Biochemist: This site on the molybdopterin synthase catalytic subunit from Thermodesulfobacteriaceae mixes strand backbone, aromatic rings and charges of both signs. A binder has to cover the greasy parts without leaving polar groups unpartnered.

The target is: MVFKDYQAYLEKKEELTKKLLGKFGCVVEFNGFVREYDLKGGEVVPAEGMFIKDEVFNYLEDIRKNTIEKFGLIEVIIYHNQGFLKVGDRVTGFAIFAKHRYEAFEALQYLINEVKKYH

The starting nanobody is: QVQLVESGGGLVQAGGSLRLSCAASGFTSSDALLGWYRQAPGKQRELVAAISSGGENFYGDSVKGRFTISRGNAKNTVYLQMNSLSVEDTAVYYCARFRPGMAGSLEDANVVYWGQGTQVTVSS

Predicted starting complex, target first:
Amino acid sequence: MVFKDYQAYLEKKEELTKKLLGKFGCVVEFNGFVREYDLKGGEVVPAEGMFIKDEVFNYLEDIRKNTIEKFGLIEVIIYHNQGFLKVGDRVTGFAIFAKHRYEAFEALQYLINEVKKYH
Amino acid sequence: QVQLVESGGGLVQAGGSLRLSCAASGFTSSDALLGWYRQAPGKQRELVAAISSGGENFYGDSVKGRFTISRGNAKNTVYLQMNSLSVEDTAVYYCARFRPGMAGSLEDANVVYWGQGTQVTVSS
Repeated sequence: MVFKDYQAYLEKKEELTKKLLGKFGCVVEFNGFVREYDLKGGEVVPAEGMFIKDEVFNYLEDIRKNTIEKFGLIEVIIYHNQGFLKVGDRVTGFAIFAKHRYEAFEALQYLINEVKKYH
Repeated sequence: QVQLVESGGGLVQAGGSLRLSCAASGFTSSDALLGWYRQAPGKQRELVAAISSGGENFYGDSVKGRFTISRGNAKNTVYLQMNSLSVEDTAVYYCARFRPGMAGSLEDANVVYWGQGTQVTVSS
């Protein structure tokens, strides 16, 4: 479940929290934002915004499914923005429903790295 | 092979208008993210406007409402219509092509091709 609309993502997260009550031991969440700077080889450089092509959505569902399978997760939902983004705009939202925190932390790192291949 | 050639710069009185053109060649420009930067003497180069292959537009805050970026019919030319010019708009204006990809920060380091620049001078 991949969302282009942040409100729809939030509503699904609430729905899954209720539906999966008793199944998960943790939910790990990540929120990515456009910064006023970028990090290039350890250097801080100014950034004025970000552009994200709609085609990124062609890959996110497979990344989601692979993340669930690889780490044995209960569910993963993804929000991703697109188009021209200004400093402070939300880029990503991830929610990982897992039995234990160990696979959730590893899965979060994997998920971030896979999505960033398209950044 | 990739070339970006700016034109349309010059001297204009405050309150006036100019239209800059950038002719792009040598690579598939139809899916390229293109933009205009400017640099005034002694200042850092700043993003003025950008246009996606899908026709979405971005404007820096200092030019929003006054400047318009567009693509030509063949999508090989990018225009910057500059209205209500003031002395603060005096700069060298550069056409820029960003690194191809699904996403990227709007910053100088992600520009892979620069034009030679065209001077815009606004007099009071």

Structural biologist: All structures and binding effects here are computed, not measured. Numbering runs sequentially along each chain, without an antibody scheme.

Biochemist: G104L+S105P in the binder's CDR3: good idea or bad idea?

Structural biologist: Bad idea; predicted binding drops sharply. Binder G104 makes a backbone hydrogen bond with target F51, while S105 grazes target D38, G49 and M50. The variant has no reliable pose. Proline may distort this stretch of backbone, but the two substitutions aren't separated.

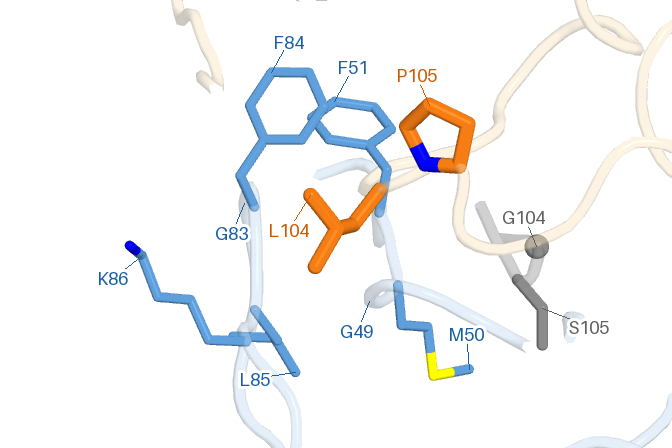
G104L+S105P overlaid on the earlier pose, with old side chains gray, new ones orange and target residues, including G49, M50 and F51, blue. Only one of the repeated predictions is pictured each time, with dashes for its possible hydrogen bonds; some don't hold up in repeat predictions, and the text doesn't count them.

Biochemist: Imagine the running best with only L106M changed. How would affinity compare?

Structural biologist: Lower, by prediction. L106 in CDR3 hydrogen-bonds backbone to backbone with target E48 and G49, and nestles against G49, M50 and F84. The methionine variant can't be placed confidently. A longer, flexible chain may fit less well than a branched one.

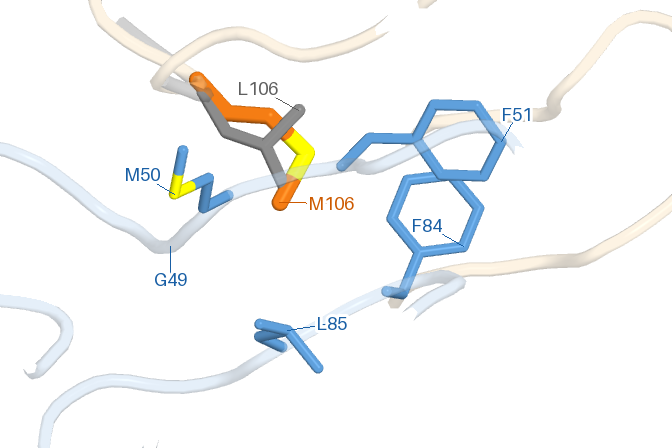
L106M beside target G49, M50 and F84.

Biochemist: Is L33V+S105D harmful or helpful?

Structural biologist: Very harmful, the prediction says, and the pose becomes uncertain. L33 in CDR1 rests on target F51 and F84. Valine might fall short of those rings, and aspartate at binder position 105 might repel target D38. Either could be responsible.

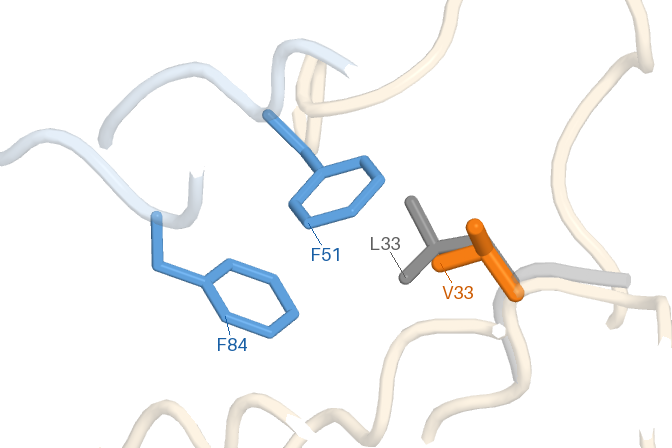
L33V overlaid on the earlier pose, with target F51 and F84.

Biochemist: Does G104I improve affinity?

Structural biologist: Yes, predicted affinity improves, making this the running best. Isoleucine keeps the backbone bond to target F51, while binder A103 loses its contact with target I52. The contacts don't explain the gain; perhaps replacing flexible glycine with a beta-branched residue favors an extended backbone.

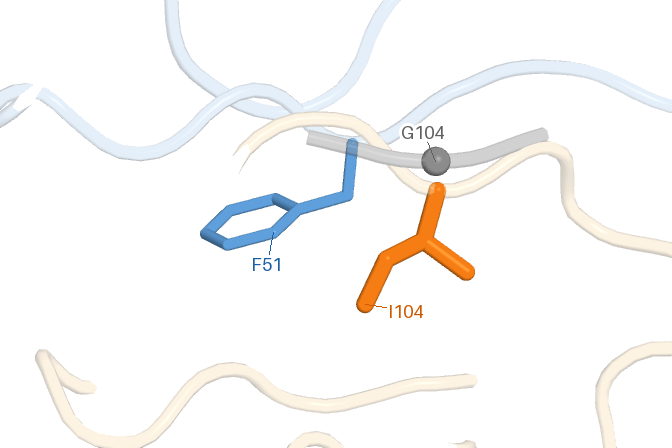
G104I beside target F51.

Biochemist: E56F: good or bad for binding?

Structural biologist: Bad; computed binding falls steeply. E56 in CDR2 lies against target F84, and phenylalanine reaches target F51 and G83 as well. Binder E107 gains a salt bridge to target K40, but binder S52 loses contact with F84. The new ring may disturb its neighbors' fit, so extra contacts needn't help.

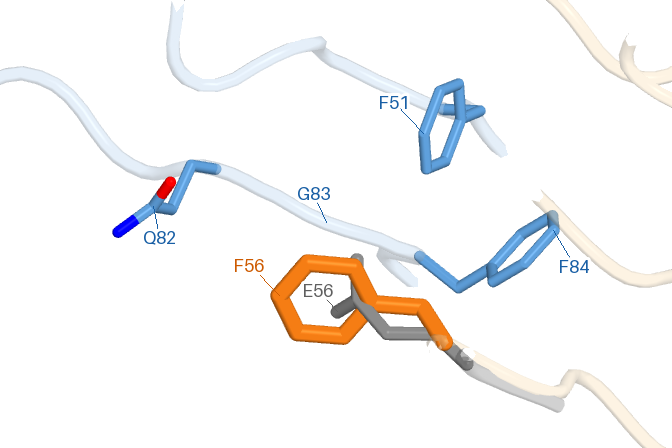
E56F with target F51, G83 and F84.

Biochemist: Suppose the only change to the running best is I104P. How does affinity compare?

Structural biologist: It is predicted to be far lower, with no dependable pose. Binder I104 pairs its backbone with target F51. Proline lacks an amide hydrogen and restricts backbone angles, which probably spoils that pairing.

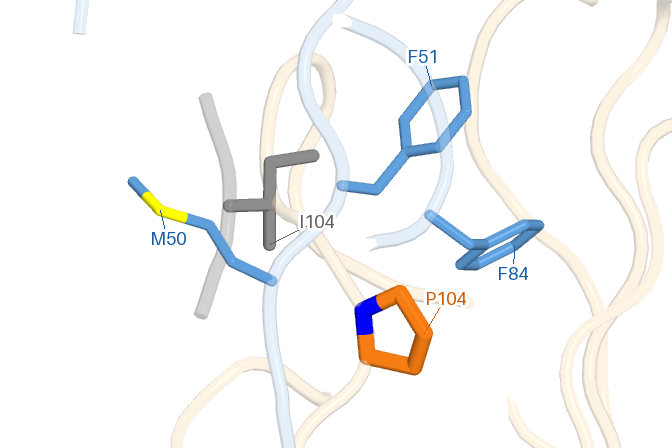
I104P overlaid on the earlier pose, near target M50, F51 and F84.

Biochemist: Does N57V hurt or help?

Structural biologist: Neither, apparently; modelled binding holds steady. Asparagine and valine both just brush target F84, so this CDR2 side chain seems to contribute little. The binder keeps N57.

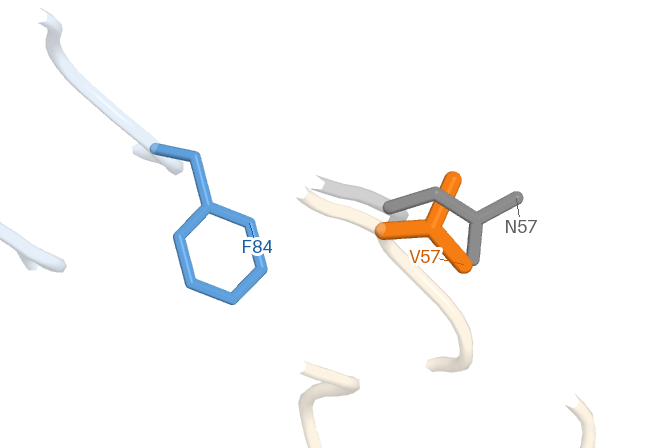
N57V near target F84.

Biochemist: Tell me whether L33P+E56D improves affinity.

Structural biologist: No, expected affinity drops heavily. Binder L33 touches target F51 and F84, and binder E56 also meets F84. Proline could bend CDR1, and the shorter aspartate could lose reach, but without a trustworthy pose or separate variants, neither can take the blame.

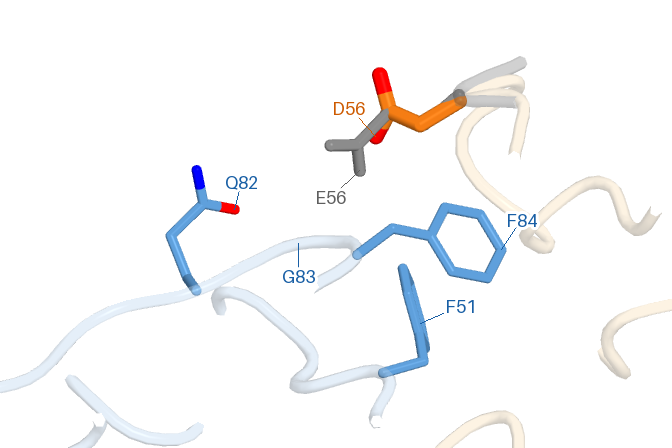
E56D overlaid on the earlier pose, near target F51, G83 and F84.

Biochemist: N110Y: good idea or bad?

Structural biologist: Bad; predicted binding is much weaker. N110 in CDR3 hydrogen-bonds to target K40. The variant has no convincing placement, possibly because tyrosine is too bulky for that polar corner.

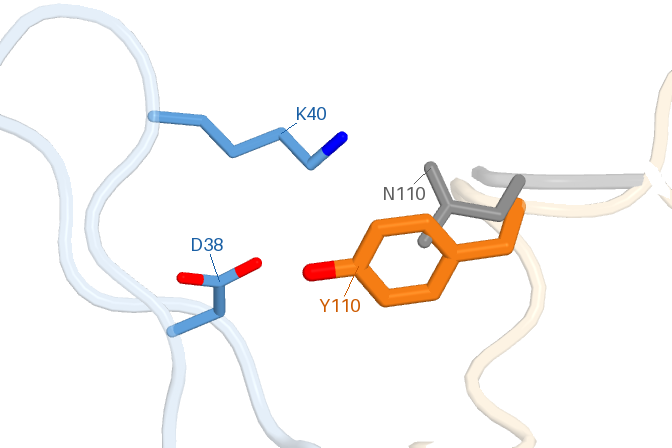
N110Y overlaid on the earlier pose, with target D38 and K40.

Biochemist: Picture the running best with just L106I. Where does affinity land?

Structural biologist: Roughly unchanged, as computed. Isoleucine preserves the backbone bonds to target E48 and G49 and the packing against G49, M50 and F84, and also leans on E48. Binder L47 trades its backbone hydrogen bond to E48 for packing. Either branched hydrophobe seems to fit, and L106 stays.

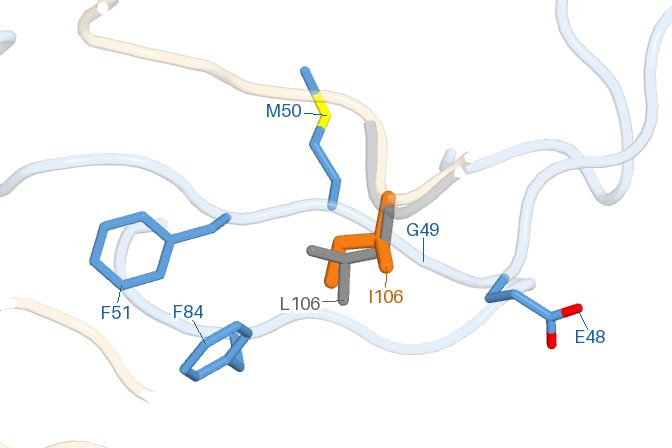
L106I among target E48, G49, M50 and F84.

Biochemist: Is M102T harmful or helpful?

Structural biologist: Strongly harmful, by prediction. M102 in CDR3 makes a backbone bond with target K53 and lays its side chain against E55, Y59 and Y118 on the target's helices. Threonine leaves the pose unresolved and is probably too short and polar to span that patch.

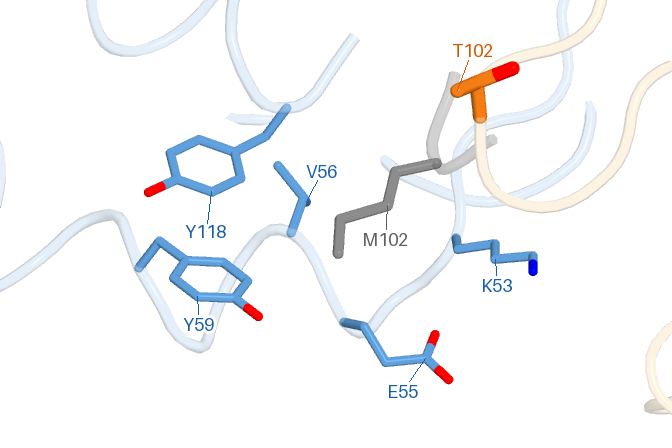
M102T overlaid on the earlier pose, with target K53, E55, Y59 and Y118.

Biochemist: Does I51L+L106S raise affinity?

Structural biologist: No, modelled affinity plunges, and no reliable pose emerges. I51 in CDR2 only skims target F84, whereas binder L106 sits against target G49, M50 and F84. Losing that hydrophobic bulk to serine is the likelier cause, though the pair doesn't isolate it.

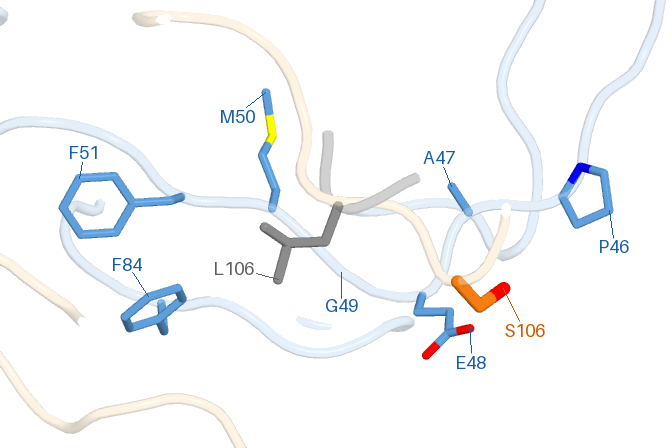
L106S overlaid on the earlier pose, near target G49, M50 and F84.

Biochemist: S52R+F58Y, both in CDR2: good idea or bad?

Structural biologist: Bad; computed binding drops a long way. Binder S52 touches target F51 and F84. Arginine keeps F51 and forms a salt bridge with target E55, but loses F84, as does binder E56. Tyrosine at 58 still meets F84, as phenylalanine does. The salt bridge may not repay the lost packing, though the added hydroxyl could also matter.

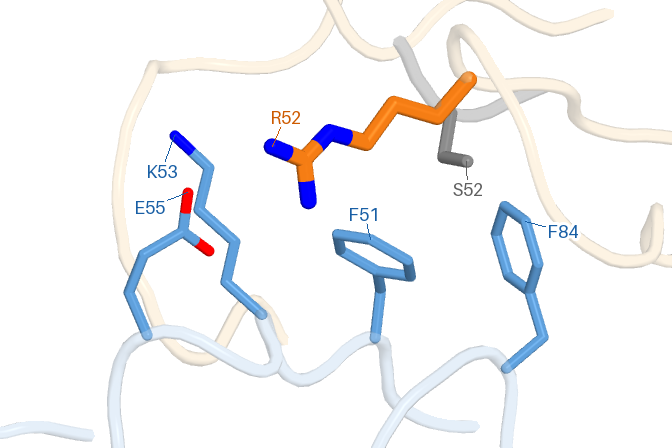
S52R with target F51, E55 and F84.

Biochemist: Imagine adding only S105L+D108E to the running best. How would affinity compare?

Structural biologist: Higher, by prediction, so both carry forward. Where serine only grazes the target, L105 packs against target D38. Neither aspartate nor glutamate at binder position 108 makes a steady contact. Binder L47 swaps its hydrogen bond to target E48 for packing, and binder N110 loses its bond to target K40. Leucine's added surface is a plausible cause, but neither substitution appears alone.

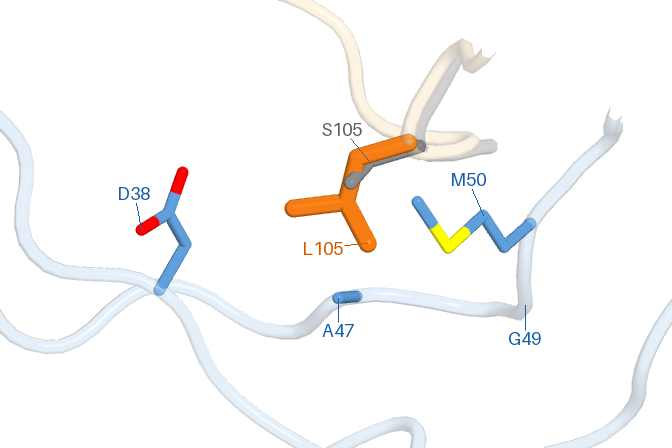
S105L beside target D38, A47, G49 and M50.

Biochemist: Is E107S harmful or helpful?

Structural biologist: Very helpful in the prediction, and it joins the running best. E107 in CDR3 holds a negative charge close to target D38. Serine hydrogen-bonds to D38 instead and touches target A47 too, presumably turning repulsion into attraction. Binder Q44 and F58 gain contacts with target P46 and G49 respectively, and binder L47 regains its backbone bond to target E48.

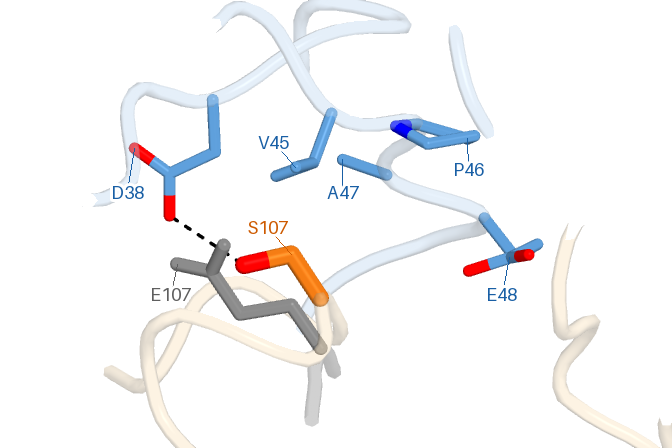
E107S with target D38, P46 and A47.

Biochemist: Does A103Q improve affinity?

Structural biologist: No, predicted affinity is steady. A103 in CDR3 touches target H119. Glutamine adds packing with target M50 and I52 and hydrogen bonds to H80 and H119, while binder M102 gains contact with target V56 and a backbone bond to Y118. The cost of desolvating and ordering glutamine may cancel those gains. Alanine stays.

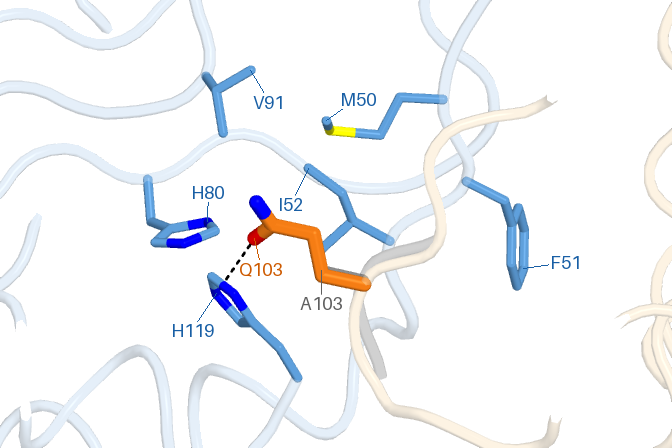
A103Q among target M50, I52, H80 and H119.

Biochemist: Which design ranks highest overall?

Structural biologist: The one carrying G104I+S105L+E107S+D108E. It is predicted to bind far better than the start, with a confidently modelled interface.

Its sequence is: QVQLVESGGGLVQAGGSLRLSCAASGFTSSDALLGWYRQAPGKQRELVAAISSGGENFYGDSVKGRFTISRGNAKNTVYLQMNSLSVEDTAVYYCARFRPGMAILLSEANVVYWGQGTQVTVSS

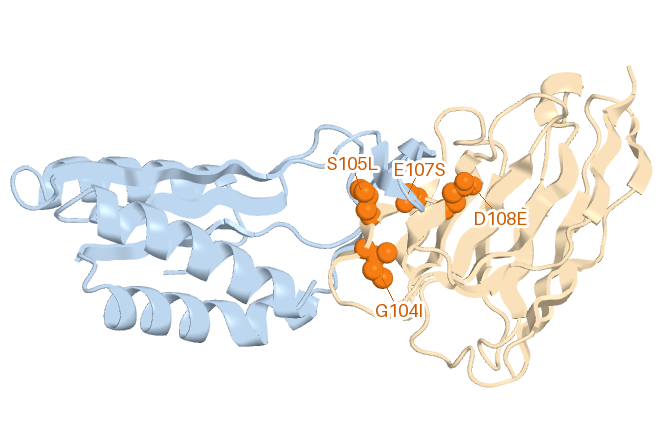
The whole final complex, with the target pale blue, the binder pale orange and side chains that differ from the start as orange spheres.

Biochemist: So what does this target want from a binder?

Structural biologist: The predictions favor a CDR3 whose backbone, at 102, 104 and 106, pairs with target K53, F51, G49 and E48. Along it they prefer a long hydrophobic methionine at 102, isoleucine over glycine at 104, and leucine or isoleucine at 106. Near target D38 and K40, they favor modest, neutral hydrogen-bonding residues: serine at 107 and asparagine at 110. Binder L105 and E108 are supported only as a pair. Around target F84, they favor keeping the close fit of binder L33, A50, S52, E56 and F58, while binder positions 57 and 103 show some latitude.

They argue against proline in the pairing stretch, negative charge facing target D38, short polar residues in place of the hydrophobic anchors, and aromatic bulk at binder positions 56 and 110.